# Refining a nanobody against a NIPSNAP domain-containing protein

The surface covered by the nanobody was mostly helical, bordered by a loop and a few strand residues, and it mixed charged side chains with nonpolar patches. It belonged to the target, a NIPSNAP domain-containing protein from Candidatus Thorarchaeota.

Target sequence: MAIYMLYRTKSKDEKSGELNELREEFEGIYKKYKVNIIGFWETADDPSEVYYISKYEDEADYKSTTDQLRSDERYAELTKKLEEVRLDFQAVKLTPLWIPE

Starting nanobody: QVQLVESGGGLVQAGDSLRLSCAASGLTFSDYHMGWFRQAPGREREFVASISDDGTTYYGTDSVKGRFAISRDNAKNTMYLQMNSLKPEDTAVYYCAAVDSSSYDLYWHYWGQGTQVTVSS

A model of the two together, with the target as the first chain:
Amino acid sequence: MAIYMLYRTKSKDEKSGELNELREEFEGIYKKYKVNIIGFWETADDPSEVYYISKYEDEADYKSTTDQLRSDERYAELTKKLEEVRLDFQAVKLTPLWIPE
Amino acid sequence: QVQLVESGGGLVQAGDSLRLSCAASGLTFSDYHMGWFRQAPGREREFVASISDDGTTYYGTDSVKGRFAISRDNAKNTMYLQMNSLKPEDTAVYYCAAVDSSSYDLYWHYWGQGTQVTVSS
């Protein structure tokens, strides 16, 4: 059963540029580990708030991929930097009811 | 309430071995991913090795050279780092870290205070 993770990150308004730079660096790591990123979005009229969705084929894919990300040196560095600029963070694990083709 | 306590550090000579231990309390150890990081003076903290709740291991660049081995003993609530063929560049404070395997935040939530490893030439 496919697993979708929805992530929300909110920074201080004056830190939105820094948040966007970090997001670009995270994209490189997601490519390295072939993470299936459905997309990155910002809240309309609020560039300090971003959302993204990643997809995993099943629980095993989710565990293996997140274990590798957690153990990546650059990923650890970037998450430390992200913590310094974020005000709020939310993660929701989703299972599909319907996915259009 | 979660506590991670590193031990086994010390002063050794190049070529020596050390085994670091991380004793965990205040948690259900088998539900946690565990990791080792290190920080040398004037450098950023870097990843050394990790071991998932199911025992799968991952290594940073130096560990991939076959010198370091991570392990865990869930019965003793303890993680280990066997460090062989130590070099002066391995000199650093070594930190253990932990995160609940059910956490959706991929951030290491708990950290120990560190143990110093010094390798003289």
């Amino acid at each position: 059963m496919a697993i979708y993770m929805l992530y929300r990150t909110k920074s201080k308004d004056e830190k939105s540029g820094e948040l966007n730079e970090l997001r670009e660096e995270f994209e490189g790591i997601y490519k390295k580990y072939k993470v299936n990123i459905i997309g990155f979005w910002e809240t309309a009229d609020d560039p300090s708030e971003v959302y993204y969705i990643s997809k995993y084929e099943d629980e095993a894919d989710y565990k293996s991929t997140t274990d590798q990300l957690r153990s990546d040196e650059r990923y650890a560095e970037l998450t430390k930097k992200l913590e310094e600029v974020r005000l709020d963070f939310q993660a929701v694990k989703l299972t599909p009811l319907w996915i259009p083709e | 309430q979660v506590q991670l306590v590193e031990s086994g550090g010390g002063l050794v000579q190049a070529g020596d071995s050390l085994r670091l231990s991380c004793a965990a309390s205040g948690l259900t150890f088998s539900d946690y991913h565990m990791g080792w990081f290190r920080q040398a003076p004037g450098r950023e903290r870097e990843f050394v090795a990790s071991i998932s709740d199911d025992g799968t291991t991952y290594y940073g660049t130096d560990s991939v050279k076959g010198r370091f081995a991570i392990s865990r003993d869930n019965a003793k609530n303890t993680m280990y780092l066997q460090m062989n063929s130590l070099k002066p560049e391995d000199t650093a404070v070594y930190y253990c870290a932990a995160v609940d395997s059910s956490s959706y935040d991929l951030y290491w939530h708990y950290w120990g205070q560190g143990t110093q490893v010094t390798v003289s030439s």

All structures and binding effects described here were computed by a predictive model, and none was measured in a laboratory. Each step was compared with the reference, the best design up to that point, beginning with the starting nanobody. Residues are numbered sequentially along each chain, without an antibody scheme, and belong to the nanobody unless identified as the target's.

## Step 1. Ser103→Gly

Predicted binding was weaker after Ser103→Gly in CDR3, and the starting design remained the reference. The serine had made no lasting contact with the target, and the variant could not be placed reliably, so contacts did not explain the loss. Glycine may have made the loop too flexible.

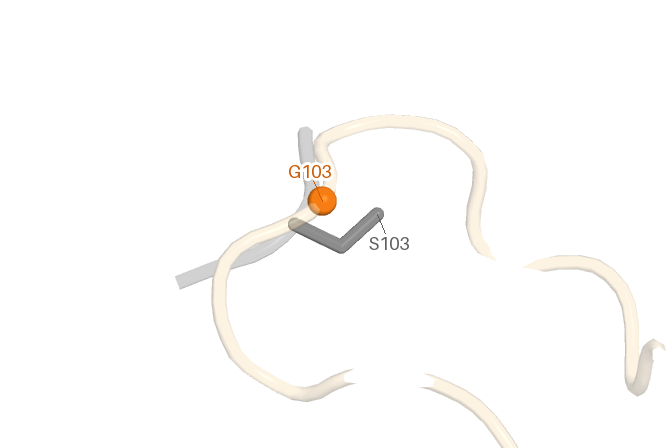
Ser103→Gly, with no target residue near enough to draw; close-ups show the old side chain in gray, the new in orange and any target residues in blue. These views use one predicted model apiece and draw its polar contacts as dashes; a bond that most other predictions lack is treated as absent in the text.

## Step 2. His33→Phe

His33→Phe in CDR1 was expected to enhance affinity and was carried into the reference. Histidine had hydrogen-bonded to target Arg70 and rested against it. Phenylalanine gave up that bond but lay against both Asp67 and Arg70 of the target helix.

Elsewhere, hydrogen bonds appeared between Ser52 and target Asp67 and between the Ser103 backbone and target Arg70, while Arg45 no longer sat near the like charge of target Lys80. Broader packing and better-seated neighbors probably outweighed the lost bond.

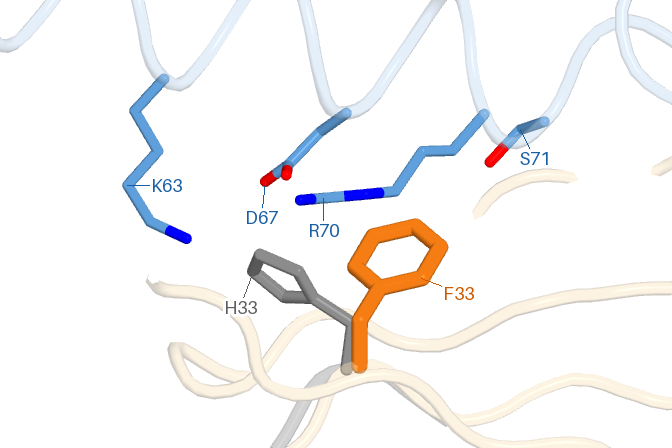
His33→Phe beside target Lys63, Asp67, Arg70 and Ser71.

## Step 3. Phe33→Asn and Tyr104→Arg

Together, Phe33→Asn and Tyr104→Arg made predicted binding much weaker and were discarded. Phe33 had covered target Asp67 and Arg70, while Tyr104 in CDR3 had touched target Met5, Ala91 and Lys93. No dependable binding geometry emerged for the variant. Either the loss of aromatic packing or a positive charge near target Lys93 could have contributed.

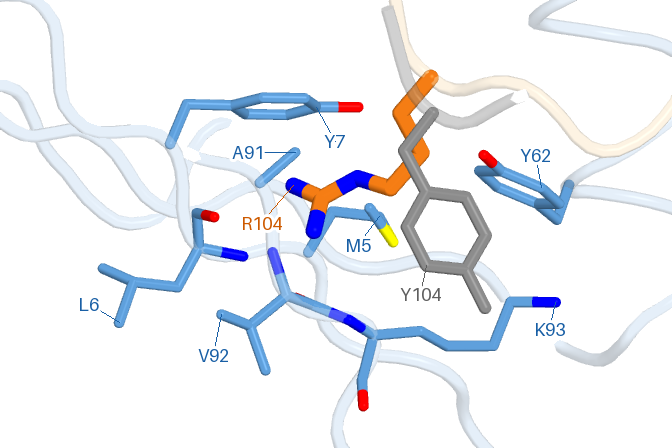
Tyr104→Arg, overlaid on the earlier design's pose, near target Met5, Ala91 and Lys93.

## Step 4. Ser103→Asp and Tyr104→Pro

With Ser103→Asp and Tyr104→Pro, predicted binding was much stronger, and both joined Phe33 in the reference. Asp103 kept the backbone hydrogen bond to target Arg70. Pro104 touched only target Ala91, whereas tyrosine had also reached target Met5 and Lys93.

This smaller footprint did not explain the gain. Proline restricts backbone rotation and may have held CDR3 in a suitable shape, but its effect could not be separated from that of the aspartate.

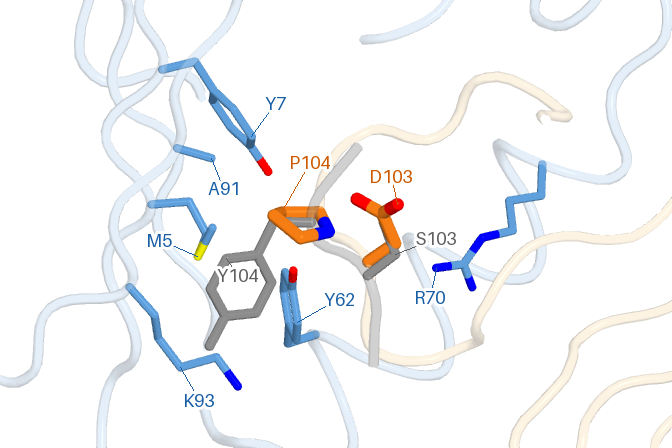
Ser103→Asp and Tyr104→Pro with target Met5, Arg70, Ala91 and Lys93.

## Step 5. Pro104→Tyr and His109→Asp

Pro104→Tyr combined with His109→Asp was expected to reduce affinity greatly, so neither was kept. Tyrosine again reached target Met5, Ala91 and Lys93, but the Ser101 backbone lost its hydrogen bond to target Arg70, and Tyr107 parted from target Lys80. Position 109 in CDR3 made no persistent contact in either form. The result was consistent with a shaping role for proline, although the added charge might also have disturbed the loop.

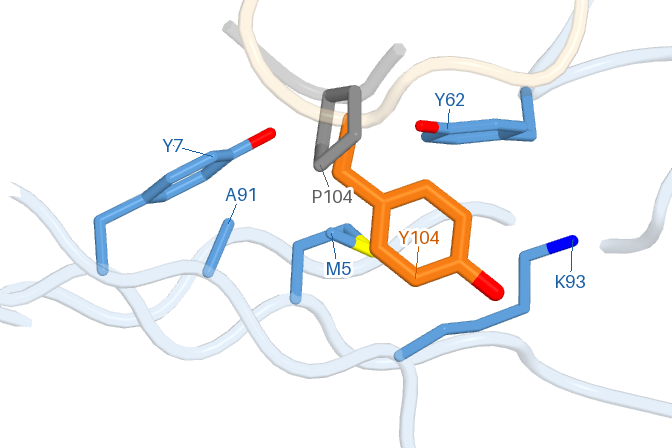
Pro104→Tyr near target Met5, Ala91 and Lys93.

## Step 6. Val99→Tyr

The single CDR3 substitution Val99→Tyr gave much weaker predicted binding and was dropped. Valine had only grazed target Arg70, whereas tyrosine pressed against it and formed a hydrogen bond. Tyr107 also gained a hydrogen bond to target Glu83.

In CDR2, however, Ser52 lost its hydrogen bonds to target Lys63 and Asp67, and Asp54 lost its packing against that lysine. The bulky ring may have gained local contacts by shifting another loop out of place.

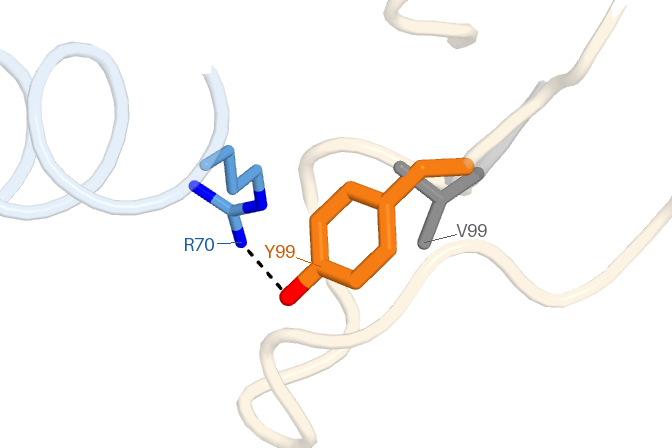
Val99→Tyr beside target Arg70.

## Step 7. Ser101→Gly and Tyr107→Leu

Ser101→Gly and Tyr107→Leu, both in CDR3, were expected to reduce affinity, leaving the reference unchanged. Glycine lost the backbone hydrogen bond to target Arg70, and leucine retained target Thr79 and Glu83 while trading target Lys80 for Arg86. Val99 gained packing against target Arg70 as Trp108 lost it, and the salt bridge from Asp54 to target Lys63 disappeared. A looser loop could account for these scattered changes.

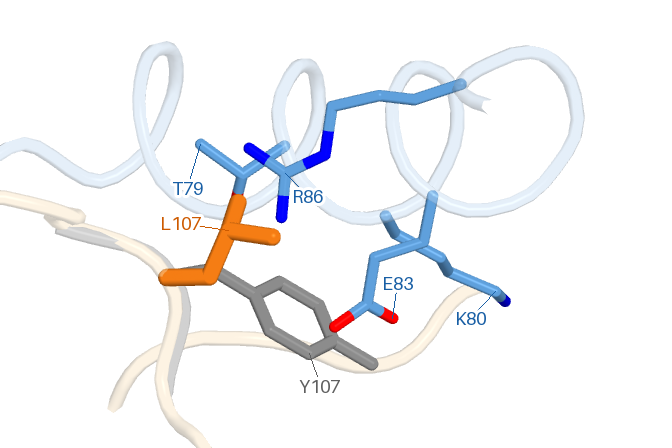
Tyr107→Leu among target Thr79, Lys80, Glu83 and Arg86.

## Step 8. Leu106→Ile and Tyr107→Phe

Predicted binding weakened with Leu106→Ile and Tyr107→Phe in CDR3, and the pair was set aside. Leucine had nestled among target Thr66, Leu69, Arg70 and Tyr75. Isoleucine, which branches closer to the backbone, no longer reached target Leu69. Phenylalanine left target Lys80 and picked up target Leu82 and Arg86. Both substitutions were conservative, suggesting that detailed fit mattered at one or both sites.

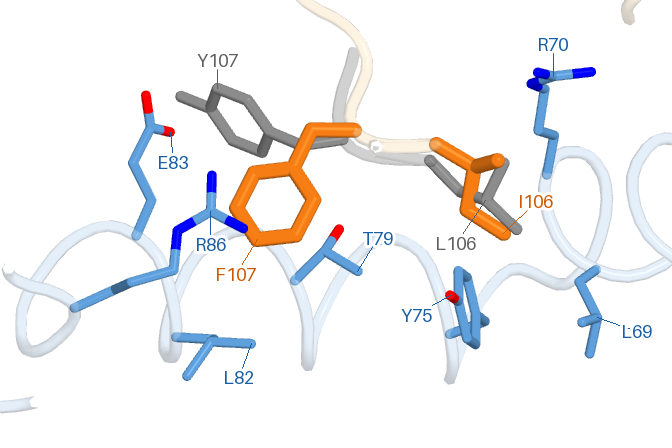
Leu106→Ile and Tyr107→Phe with target Leu69, Tyr75, Thr79, Leu82 and Arg86.

## Step 9. Phe33→Ile and Asp53→Tyr

A large reduction in affinity was predicted for Phe33→Ile with Asp53→Tyr, and the reference stood. The variant had no trustworthy placement on the target. It lacked both the flat ring that had covered target Asp67 and Arg70 and the CDR2 carboxylate that had paired with target Lys63. Any relief of repulsion between Asp53 and target Asp67 was apparently insufficient.

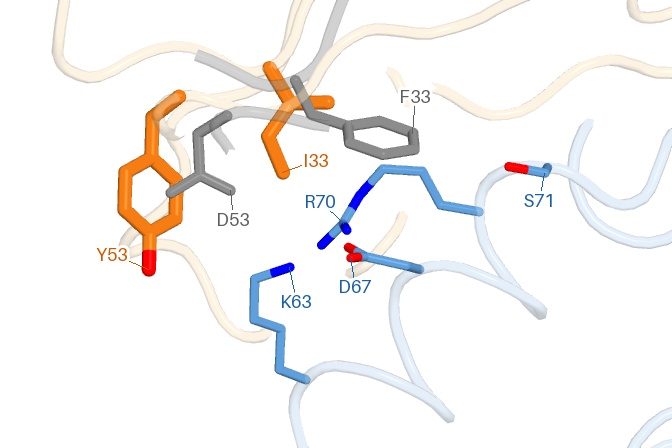
Phe33→Ile and Asp53→Tyr near target Lys63, Asp67 and Arg70.

## Step 10. Tyr58→Gly and Leu106→Lys

Tyr58→Gly and Leu106→Lys left predicted binding much weaker and were rejected. Tyr58 in CDR2 had lain across target Asp67, Gln68 and Ser71, a surface that glycine has no side chain to cover. Lysine would have brought a positive charge into the partly nonpolar site beside target Arg70. Both explanations remained tentative because the modelled complex was uncertain.

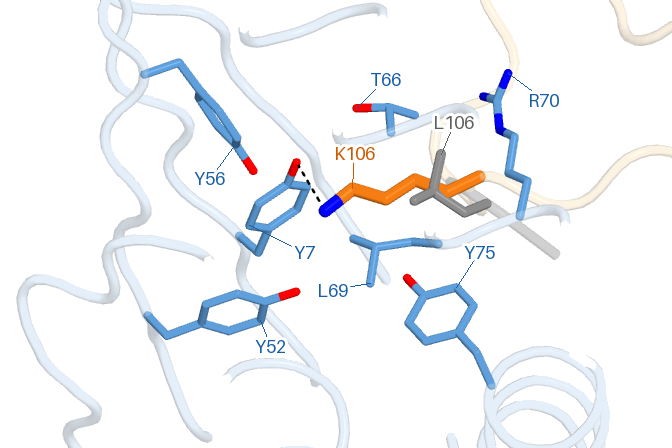
Leu106→Lys among target Thr66, Leu69, Arg70 and Tyr75.

## Step 11. Tyr58→Glu and Asp105→Gly

The pair Tyr58→Glu and Asp105→Gly was expected to reduce affinity sharply and was not retained. Asp105 in CDR3 had formed a salt bridge with target Arg86 and leaned on target Phe89. The variant's position was unresolved, but glycine could not supply that bridge, and Glu58 would plausibly have replaced ring packing with repulsion from target Asp67.

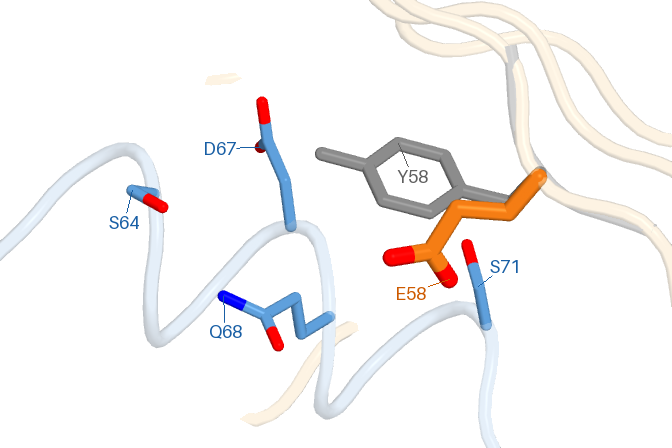
Tyr58→Glu, overlaid on the earlier design's pose, near target Asp67, Gln68 and Ser71.

## Step 12. Asp105→Asn

On its own, Asp105→Asn weakened predicted binding, so aspartate stayed. Asparagine preserved the contact with target Phe89 but made a hydrogen bond to target Arg86 in place of the salt bridge. Because the two side chains are nearly the same size, the comparison pointed to the value of the negative charge.

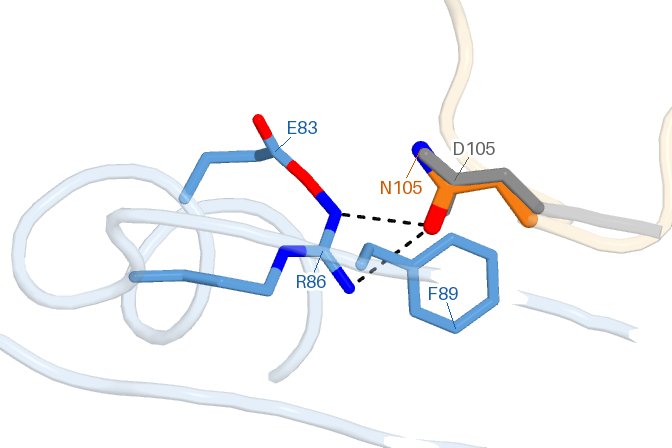
Asp105→Asn beside target Glu83, Arg86 and Phe89.

## Step 13. Asp105→Ser

Asp105→Ser was also expected to reduce affinity and was discarded. Serine still touched target Phe89 but made no bond to target Arg86, and the Asp103 backbone lost its hydrogen bond to target Arg70. Again, packing seemed unable to compensate for the missing charge pair.

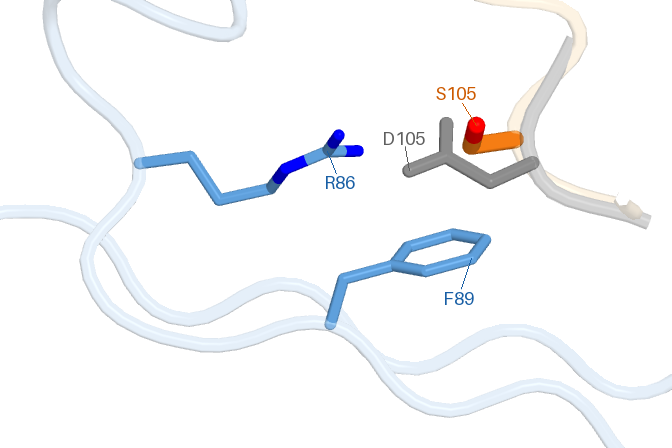
Asp105→Ser beside target Arg86 and Phe89.

## Step 14. Ser52→Asn and Asp103→Glu

After Ser52→Asn and Asp103→Glu, predicted binding was far weaker, and neither was adopted. Ser52 had hydrogen-bonded to target Lys63 and Asp67, while Asp103 had engaged target Arg70 through its backbone. Either larger side chain might have upset this geometry, but the variant yielded no reliable complex in which to check.

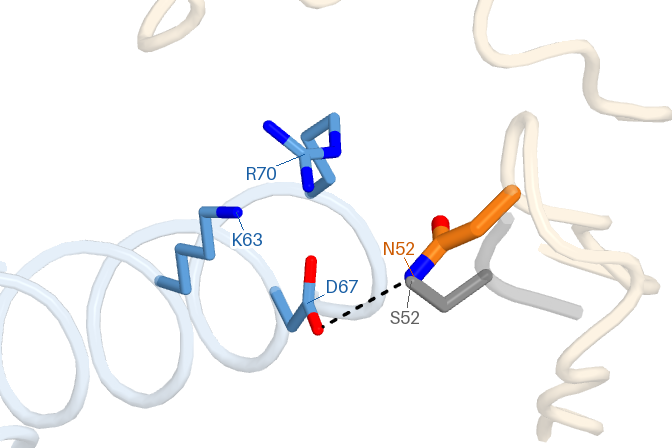
Ser52→Asn near target Lys63, Asp67 and Arg70.

## Step 15. Ser52→Asn and Leu106→Tyr

Combining Ser52→Asn with Leu106→Tyr was expected to reduce affinity greatly, and the reference was kept. The variant's orientation was again uncertain. Tyrosine may have been too large for the site that leucine filled beside target Leu69 and Tyr75. Asn52 was common to this loss and the previous one, but it was never tested alone.

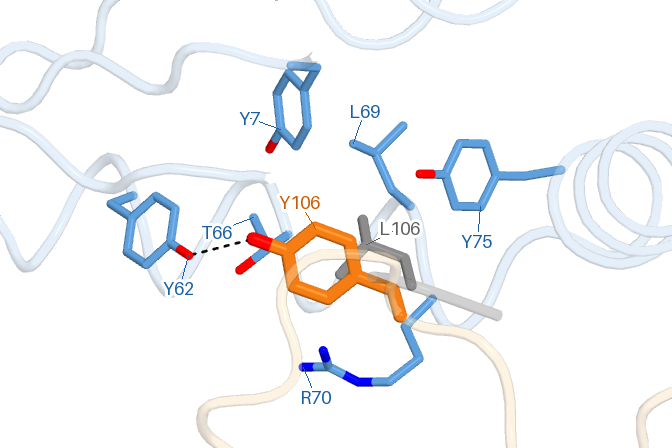
Leu106→Tyr among target Thr66, Leu69, Arg70 and Tyr75.

## Step 16. Asp54→Glu and Tyr107→Trp

Asp54→Glu and Tyr107→Trp produced weaker predicted binding and were dropped. Glutamate still touched target Lys63 but lost the salt bridge, and tryptophan kept target Thr79 and Lys80 but lost target Glu83. Hydrogen bonds from Ser52 to target Lys63 and Asp67, and from the Ser101 backbone to target Arg70, also vanished. Preserving charge and aromatic character was apparently not enough when the side chains grew.

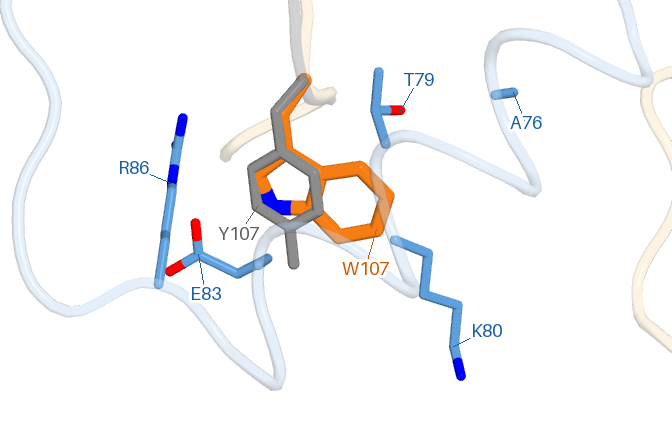
Tyr107→Trp near target Thr79, Lys80 and Glu83.

## Step 17. Ser50→Val and Tyr107→Glu

Much weaker binding was predicted for Ser50→Val with Tyr107→Glu, and neither was carried forward. Valine lacked the hydroxyl needed to keep the CDR2 hydrogen bond to target Ser71. Glu107 gained a salt bridge with target Arg86, but left target Lys80 and sat near the like charge of target Glu83. Phe37 also lost contact with target Ala76, and Ser52 lost its bonds to target Lys63 and Asp67. These costs probably outweighed the new bridge.

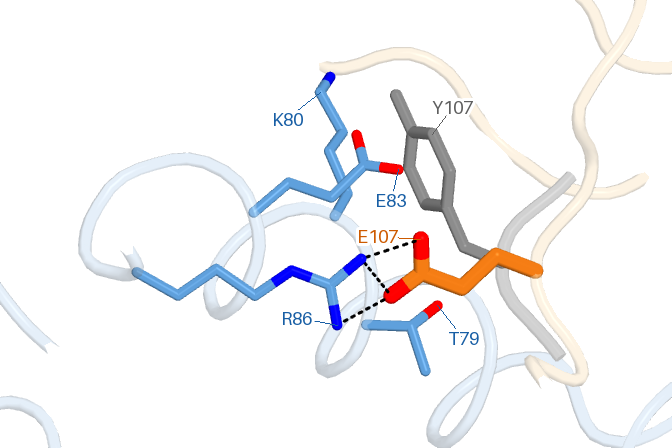
Tyr107→Glu among target Thr79, Lys80, Glu83 and Arg86.

## The resulting design

The best design was the reference established in step 4, carrying His33→Phe, Ser103→Asp and Tyr104→Pro. Its predicted binding was much stronger than that of the starting nanobody, although its interface was modelled with only moderate confidence.

Final sequence: QVQLVESGGGLVQAGDSLRLSCAASGLTFSDYFMGWFRQAPGREREFVASISDDGTTYYGTDSVKGRFAISRDNAKNTMYLQMNSLKPEDTAVYYCAAVDSSDPDLYWHYWGQGTQVTVSS

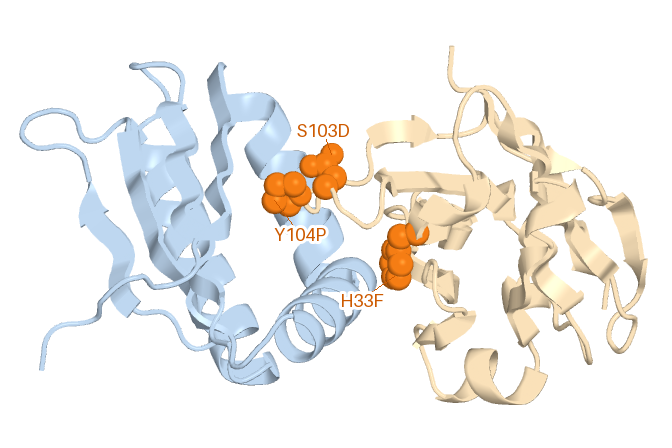
The final complex, with the target in pale blue, the nanobody in pale orange and side chains that differ from the start as orange spheres.

## What the predictions favored against this target

The modelled interface centered on target Arg70, surrounded by Phe33, Leu106 and Trp108 and hydrogen-bonded to the backbones of residues 101 and 103. The predictions favored a nonpolar aromatic ring at 33, the Asp103 and Pro104 pair, and a negative charge at 105 facing target Arg86.

Less direct evidence, from paired substitutions, favored leucine at 106 and tyrosines at 58 and 107 for packing against the target helices. It also supported small hydroxyl side chains at 50 and 52, and aspartates at 53 and 54 beside target Lys63.

The predictions argued against glycine at 103, a bulky ring at 99 and neutral residues at 105. More generally, they disfavored new contacts gained at the expense of the polar network between CDR2 and target Lys63 and Asp67.